# A nanobody against the helix and loop of a DUF4142 protein

A proline, its side chain closed into a rigid ring, lay in a loop just beyond a helix of the target, a DUF4142 domain-containing protein from Gemmataceae. That loop and helix end formed most of the site. Every structure and binding effect described here came from computation, not experiment.

Target sequence: MFRTTKLFASVALIAIALGARADDKPAADQPFDDATFVKKAAIGGMYEVQVGKAVAPQAKNDDVKKFAEKMVKDHTTANEELKAAALSAGIPVPTKLDDKHQQKFESFKSYKGTNLDQDYVKDMVKDHEEDVALFTRASKEAKDAAIKNFATKTLPTLQKHLEMVKKLDK

Starting nanobody: DVQLVESGGGVVQPGGSLRLSCVASGYTFGIQGYGWYRQAPGKEREKVAHIINDGRTFYADSAKGRFTISRDESKNTVYLQMNSLRPEDTAAYYCRALSSDPFGSYWGQGTLVTVSS

Folding the sequences together gives this model.
């Protein structure tokens, strides 16, 4: 004799609170940490080199092209200096972009928008505003002397980059 | 994964020498450099020396002129030659690898160095 048991399938809606655990604090409110600086600076610097290489041959405005070429040159140098400072401080250096920067790079590499030059310039303004803030903080708060000296030395170059790219933002 | 195994620790008189070895195994292609660290009882772990992939070396002030970090790439081995040892060099010595892939810092289990008369 089969006993039909009504199974109430409780569809346990897994609480989607995992997606609501967003860390919405601005970066400036978080404690400074040398390793976090290295990670952000390395990813940002690699991104600026890779995007600069992708944009320079496609740029229609000569000043935008020259800026992209300068990003490749200056950030290649800064990336090597960061690596030496970080490794001497015992901090490993990422060699891959994060998902955010990888997606942005791919969008410039295979550009399908209407104005590459303007999109690149606006991205570089935001990117260098973040760089200047990050390096300003590191120049004051880094605990490792090599990290602090690298940030202090590099900050003027980033400020010049920001000044240049803001003049291109029309 | 990177595994590190230290050896060469022991008991030595002041003025003596020891050579520490650290053998790296597993996935080592992402390694960017190695370091030696030490921790004396009741003290924070401190950097002693680093060597990075281009061959450059970096030393703590306490190690300069007495200790030499070196590497044998063919054996995946890093050495710390310690000369003119002092009682204040007594510590557990740890090998460290810095890696981009898998990203992180990897530590050995340590080897004890005791400098006493």
């Amino acid at each position: 004799m089969f006993r039909t048991t009504k199974l109430f399938a409780s569809v346990a809606l897994i609480a989607i609170a995992l997606g609501a655990r967003a860390d919405d604090k601005p970066a400036a409110d978080q404690p400074f940490d040398d390793a976090t600086f290295v990670k952000k600076a390395a990813i940002g610097g690699m991104y600026e080199v890779q995007v600069g290489k992708a944009v320079a041959p496609q740029a229609k405005n000569d000043d935008v092209k020259k800026f992209a070429e300068k990003m490749v040159k200056d950030h290649t140098t800064a990336n090597e200096e960061l690596k030496a400072a970080a490794l001497s401080a015992g901090i490993p250096v990422p060699t891959k972009l994060d998902d955010k920067h990888q997606q942005k790079f791919e969008s410039f590499k295979s550009y399908k928008g209407t104005n590459l030059d303007q999109d690149y310039v606006k991205d570089m303004v935001k990117d260098h505003e973040e760089d200047v803030a990050l390096f300003t903080r590191a120049s004051k708060e880094a605990k490792d002397a090599a990290i602090k000296n690298f940030a202090t030395k590099t900050l003027p170059t980033l400020q010049k980059h920001l000044e240049m790219v803001k003049k291109l933002d029309k | 994964d990177v595994q590190l195994v230290e050896s060469g620790g022991g008991v030595v008189q002041p003025g003596g020498s020891l050579r520490l070895s650290c053998v790296a195994s597993g996935y080592t292609f992402g390694i960017q450099g190695y370091g030696w660290y030490r921790q004396a009882p009741g003290k924070e772990r401190e950097k002693v020396a680093h060597i990075i992939n281009d061959g450059r070396t970096f030393y703590a002030d306490s190690a300069k002129g007495r200790f030499t970090i070196s590497r044998d790439e063919s054996k995946n081995t890093v050495y710390l030659q310690m000369n003119s040892l002092r009682p204040e060099d007594t510590a557990a010595y740890y090998c460290r690898a810095l890696s981009s892939d898998p990203f992180g810092s990897y530590w050995g289990q340590g080897t004890l160095v005791t400098v006493s008369s």

The proline, target Pro92, met Leu98 and Phe103 of the nanobody's CDR3. CDR2 covered target Leu87 and Ser88 on the helix, and Gln32 of CDR1 spanned helix and loop. Numbering is sequential along each chain, and residues belong to the nanobody unless labelled as the target's. Each candidate was built from the reference, the best design so far.

## CDR3 and its neighbours around the proline

The first candidate was Q32E+S99T+F103S. Gln32 had rested against target Leu87 and Val93 and hydrogen-bonded to the latter's backbone. Ser99 had grazed target Pro92, while Phe103 had covered target Pro92, Val93 and Pro94. The predicted effect on binding was strongly unfavorable. The nanobody could not be placed reliably, and no single edit could be blamed.

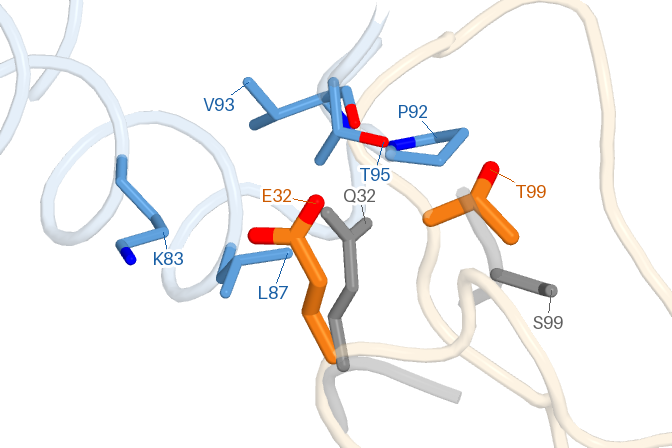
Q32E+S99T is overlaid on the earlier pose near target Leu87, Pro92 and Val93, with old side chains gray, new ones orange and target residues blue. Dashes in these pictures mark polar contacts in a single prediction; some don't hold up in repeat predictions, and the text doesn't count them.

S99T alone changed the serine that skimmed target Pro92. With it, the modelled complex seemed much more loosely bound, and no dependable pose emerged. So faint a contact did not explain the loss; perhaps threonine's branched side chain disturbed the shape of CDR3.

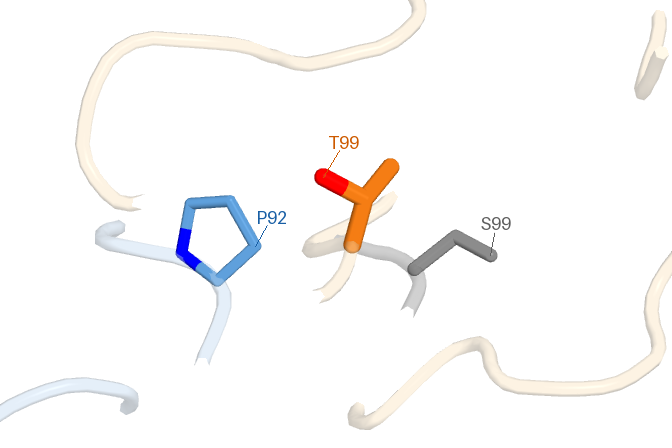
S99T is overlaid on the earlier pose beside target Pro92.

F58L+S99R+S105I replaced CDR2's Phe58, which lay against target Ser88, and two CDR3 serines at the fringe of target Pro92. This candidate was predicted to be by far the weaker binder. Its placement was uncertain, though losing Ser99 again was a plausible cause.

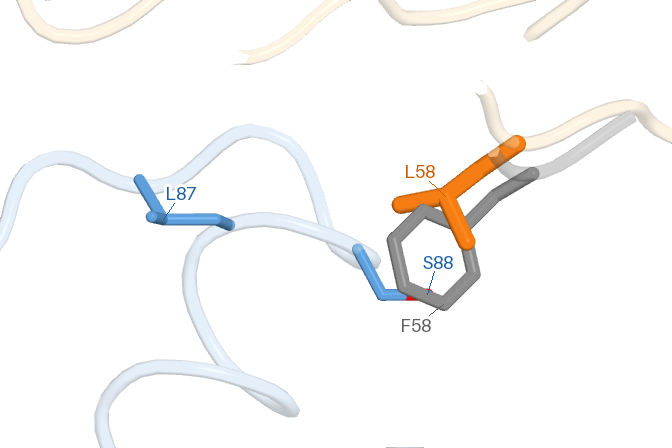
F58L is shown with target Leu87 and Ser88.

Q32E+R56L altered the glutamine bonded to target Val93 and a CDR2 arginine that brushed target Ala84. One would have expected it to bind much more weakly than the reference. No trustworthy pose resulted. Glutamate lacks glutamine's hydrogen-bond donor, which may have mattered, but the edits were not separated.

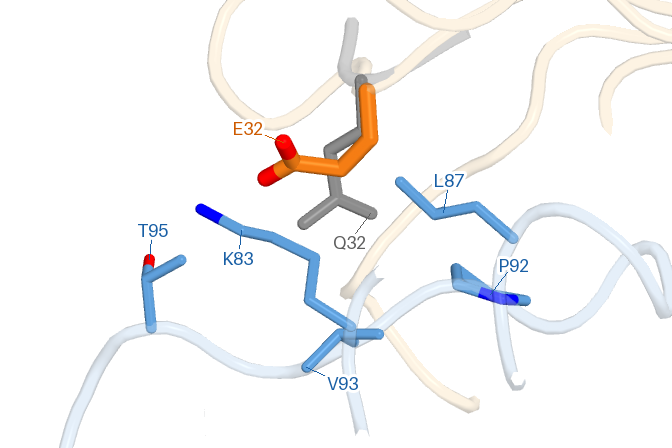
Q32E is superimposed on the earlier pose among target Lys83, Leu87 and Val93.

In H50W+L98V+F103M, CDR2's His50 had hydrogen-bonded to the backbone of target Ser88, Leu98 had touched target Leu87, Gly90 and Pro92, and Phe103 had covered the target loop. Relative to the reference, the edits weakened the computed association. Trp50 pressed against target Leu87, Ser88 and Gly90 without that hydrogen bond, the shorter Val98 missed target Leu87, and Met103 kept the ring's contacts. Phe58 gained target Ala84, while Ser100 left target Thr95. The losses presumably outweighed the new packing.

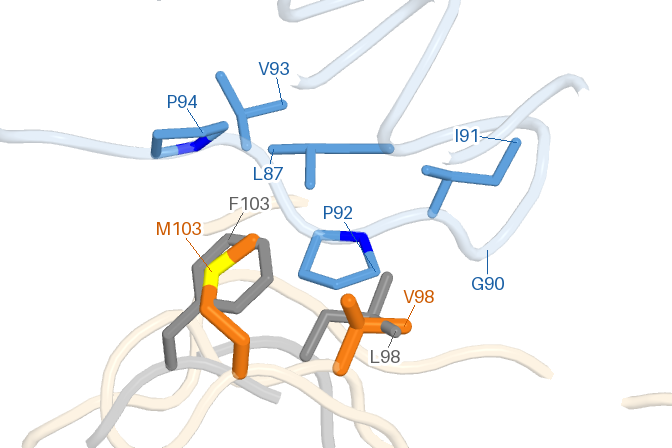
L98V+F103M is shown with target Leu87 and Gly90 through Pro94.

Q32E+F103S changed two residues that both contacted target Val93. As modelled, the pair appeared to impair binding severely, leaving no reliable pose. Removing a hydrogen-bond donor, a broad nonpolar surface, or both could have been responsible.

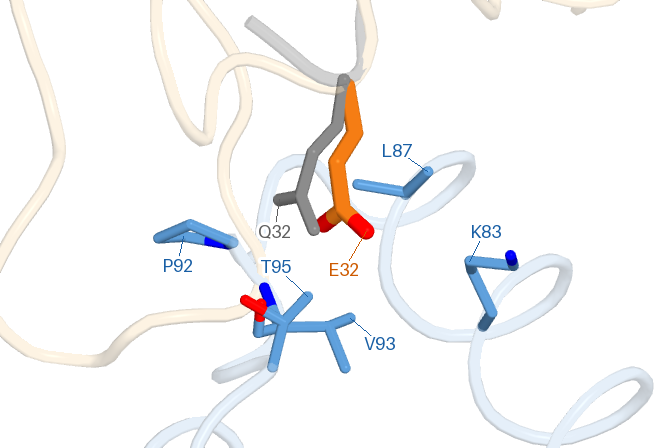
Q32E is laid over the earlier pose near target Leu87, Val93 and Thr95.

G104W replaced a CDR3 glycine in marginal contact with target Pro92. Its computed effect on binding was highly unfavorable. Tryptophan also only grazed that proline. Phe58 picked up target Ala84, but Leu98 lost target Pro92 and Ser100 lost target Thr95, suggesting that added bulk or reduced backbone freedom had displaced CDR3.

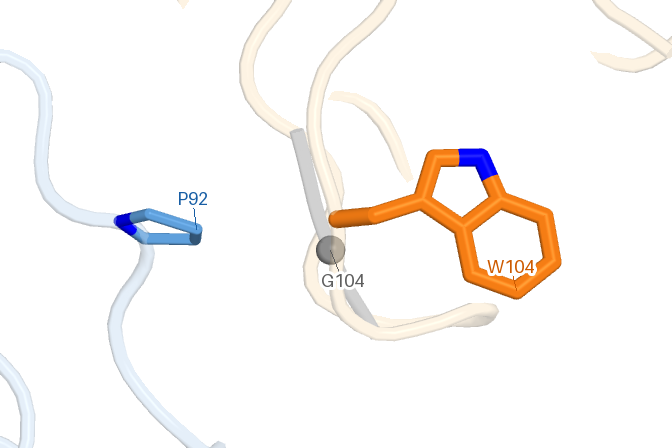
G104W is shown beside target Pro92.

## The far end of the target loop

F29S+S100G changed CDR1's Phe29, which had no consistent target contact, and Ser100, which leaned on target Thr95. With these edits, the predicted complex seemed more tightly bound, and the candidate became the reference.

The pose shifted. Gly100 hydrogen-bonded through its backbone to target Thr95, including a backbone-to-backbone bond, and Asp101 packed against target Lys96 in a salt bridge. Framework Lys47 moved its hydrogen bond from the backbone of target Ser88 to that of target Ala89. Arg96 stopped packing against target Gly90, and Leu98 left target Leu87. Glycine's flexibility probably let the backbones meet, although F29S may also have contributed.

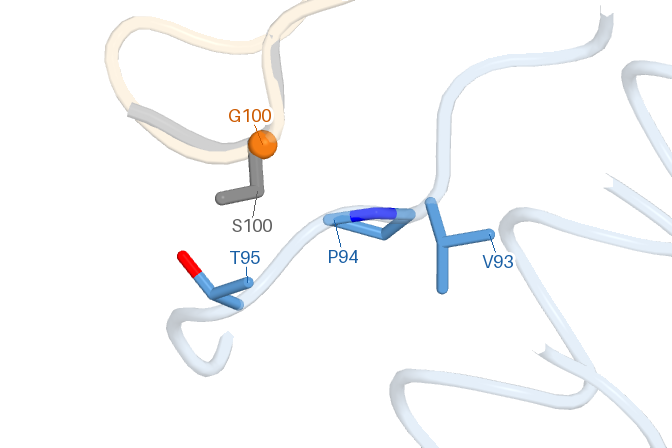
S100G is shown near target Val93, Pro94 and Thr95, with the old binder overlaid on the new pose.

## CDR2 and the helix end

In I31T+H50L+R56K, CDR1's Ile31 had lacked a steady partner, His50 had by then settled on target Gly90, and Arg56 had skirted target Ala84. Built from the new reference, this candidate was the stronger predicted binder and replaced it. Leu50 kept the glycine contact, while Thr31 and Lys56 held no steady contacts. The pose shifted, and Lys47 lost its bond to target Ala89. Nonpolar leucine may have fitted the helix end better, but the contacts did not clearly explain the gain.

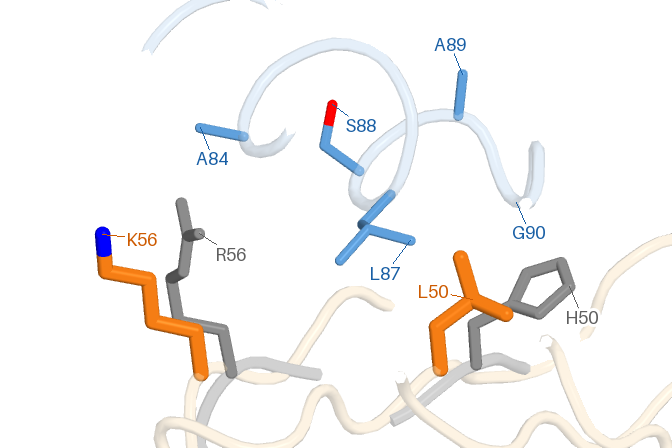
H50L+R56K is shown with target Ala84 and Leu87 through Gly90.

L50T+S99W+G100S replaced the leucine on target Gly90, the serine near target Pro92 and the glycine bonded to target Thr95. It was expected to bind far more weakly than the reference. In a different pose, Thr50 touched and hydrogen-bonded to target Ser88, Trp99 and Ser100 made only glancing contacts, and position 100 lost its bonds to target Thr95. A reshaped CDR3 was one likely reason.

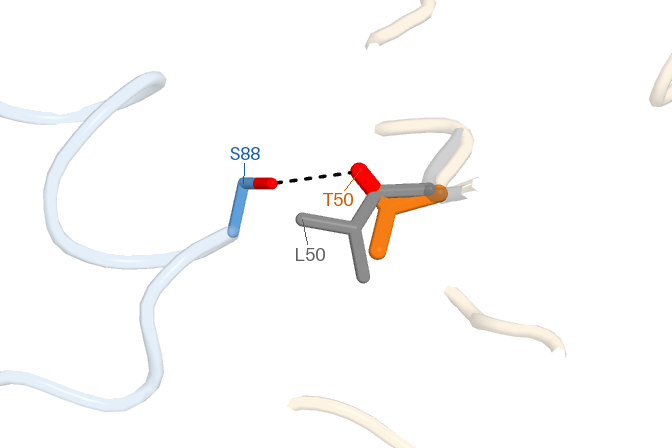
L50T is shown by target Ser88, with the old binder overlaid on the new pose.

L50F+I52V altered the CDR2 residues resting on target Gly90 and Leu87, respectively. Relative to the reference, it weakened the modelled association. Phe50 left the glycine and scarcely reached target Leu87, Val52 kept its partner, and Leu98 gained target Ile91. The rigid ring may have fitted poorly, or valine may have buried less surface.

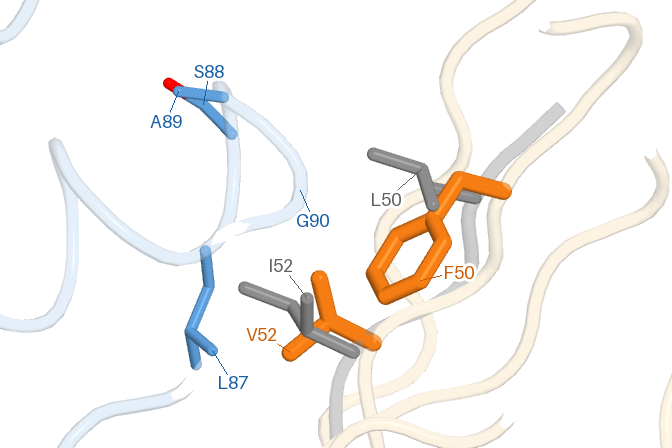
L50F+I52V is shown along target Leu87 through Gly90.

## Side chains along the target loop

Q32Y+F103L changed the glutamine on target Leu87 and Val93, and the phenylalanine that by then reached target Lys39 as well as target Pro92 through Pro94. In the model, it appeared to impair binding greatly. Leu103 retained those contacts, and Tyr32 kept the backbone bond but traded packing on target Val93 for target Thr95. The pose shifted, adding some helix contacts while Phe58 lost target Ser88 and Leu98 lost target Gly90 and Pro92. Tyrosine's bulk may have levered Leu98 off the loop.

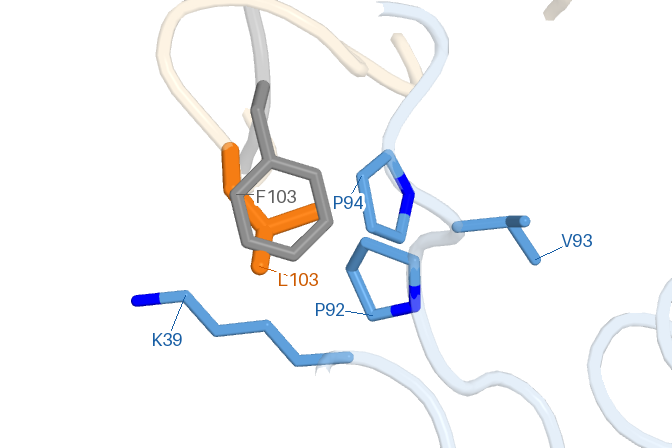
F103L is shown with target Lys39, Pro92, Val93 and Pro94.

I52L+F103H replaced the isoleucine on target Leu87 and the same loop-covering phenylalanine. Its predicted effect on binding was essentially null, so the reference stayed. Both new residues kept the old contacts, and His103 added a hydrogen bond to the backbone of target Pro92. Another flat ring apparently could serve here, unless the two edits offset each other.

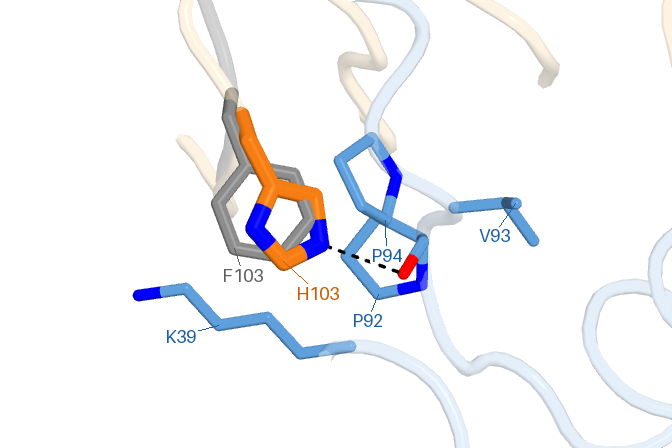
F103H is shown against target Lys39 and Pro92 through Pro94.

F58L+D101L+F103N changed the residues contacting target Ser88, target Lys96 and the patch around target Pro92. With these edits, the computed complex seemed far more loosely bound. Leu58 held its contact in a shifted pose, but Leu101 and Asn103 had no stable partners, and Gly100 lost a bond to target Thr95. Losing the salt bridge and ring packing together probably loosened CDR3.

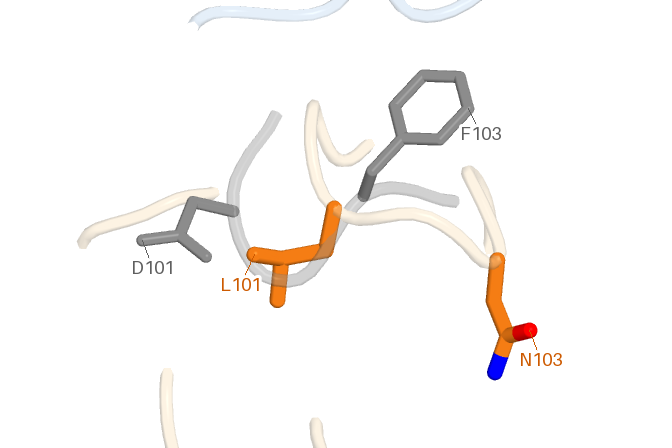
D101L+F103N is shown with the old binder overlaid on the new pose and no target residue close enough to draw.

R96V replaced the CDR3 arginine that hydrogen-bonded to the backbone of target Gly90. This candidate was predicted to be the stronger binder and became the reference. Val96 made no lasting target contact, so the contacts did not explain the gain. Possibly, confining a long, charged side chain had cost more than its hydrogen bond returned.

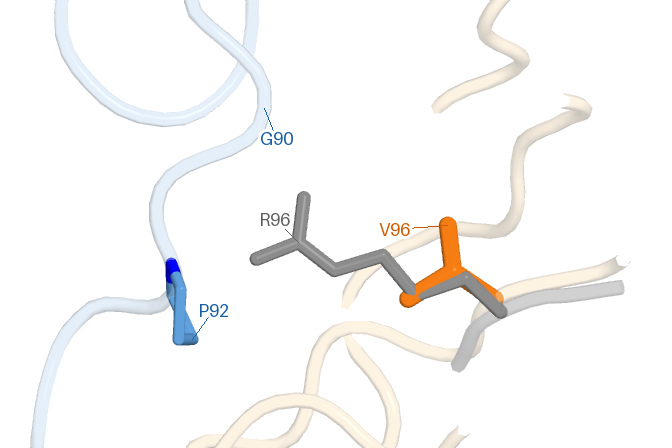
R96V is shown near target Gly90 and Pro92.

## The interface as a whole

The best design carried F29S+I31T+H50L+R56K+R96V+S100G. It was predicted to bind far better than the start, with a confidently modelled interface.

Final nanobody: DVQLVESGGGVVQPGGSLRLSCVASGYTSGTQGYGWYRQAPGKEREKVALIINDGKTFYADSAKGRFTISRDESKNTVYLQMNSLRPEDTAAYYCVALSGDPFGSYWGQGTLVTVSS

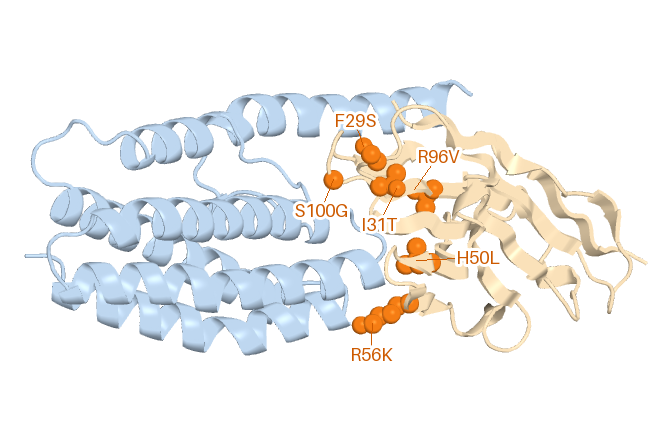
The whole final complex shows the target in pale blue, the binder in pale orange and side chains that differ from the start as orange spheres.

Along the target loop, the predictions favored a hydrogen-bonding amide, Gln32, at target Val93, an aliphatic Leu98 on target Gly90 and Pro92, and a flat ring at position 103 across target Lys39 and Pro92 through Pro94. Farther along, they favored flexible Gly100 against target Thr95 and acidic Asp101 opposite target Lys96. Around the helix end, nonpolar Leu50, Ile52 and Phe58 covered target Gly90, Leu87 and Ser88, respectively, while Lys47 again bonded to that serine's backbone. At nanobody position 96, valine was preferred to arginine.

The predictions most clearly disfavored threonine for Ser99 and tryptophan for Gly104, although both original residues hardly touched the target. Combined edits also argued, less directly, against glutamate or tyrosine at position 32, large aromatics at 50 and small polar side chains at 103.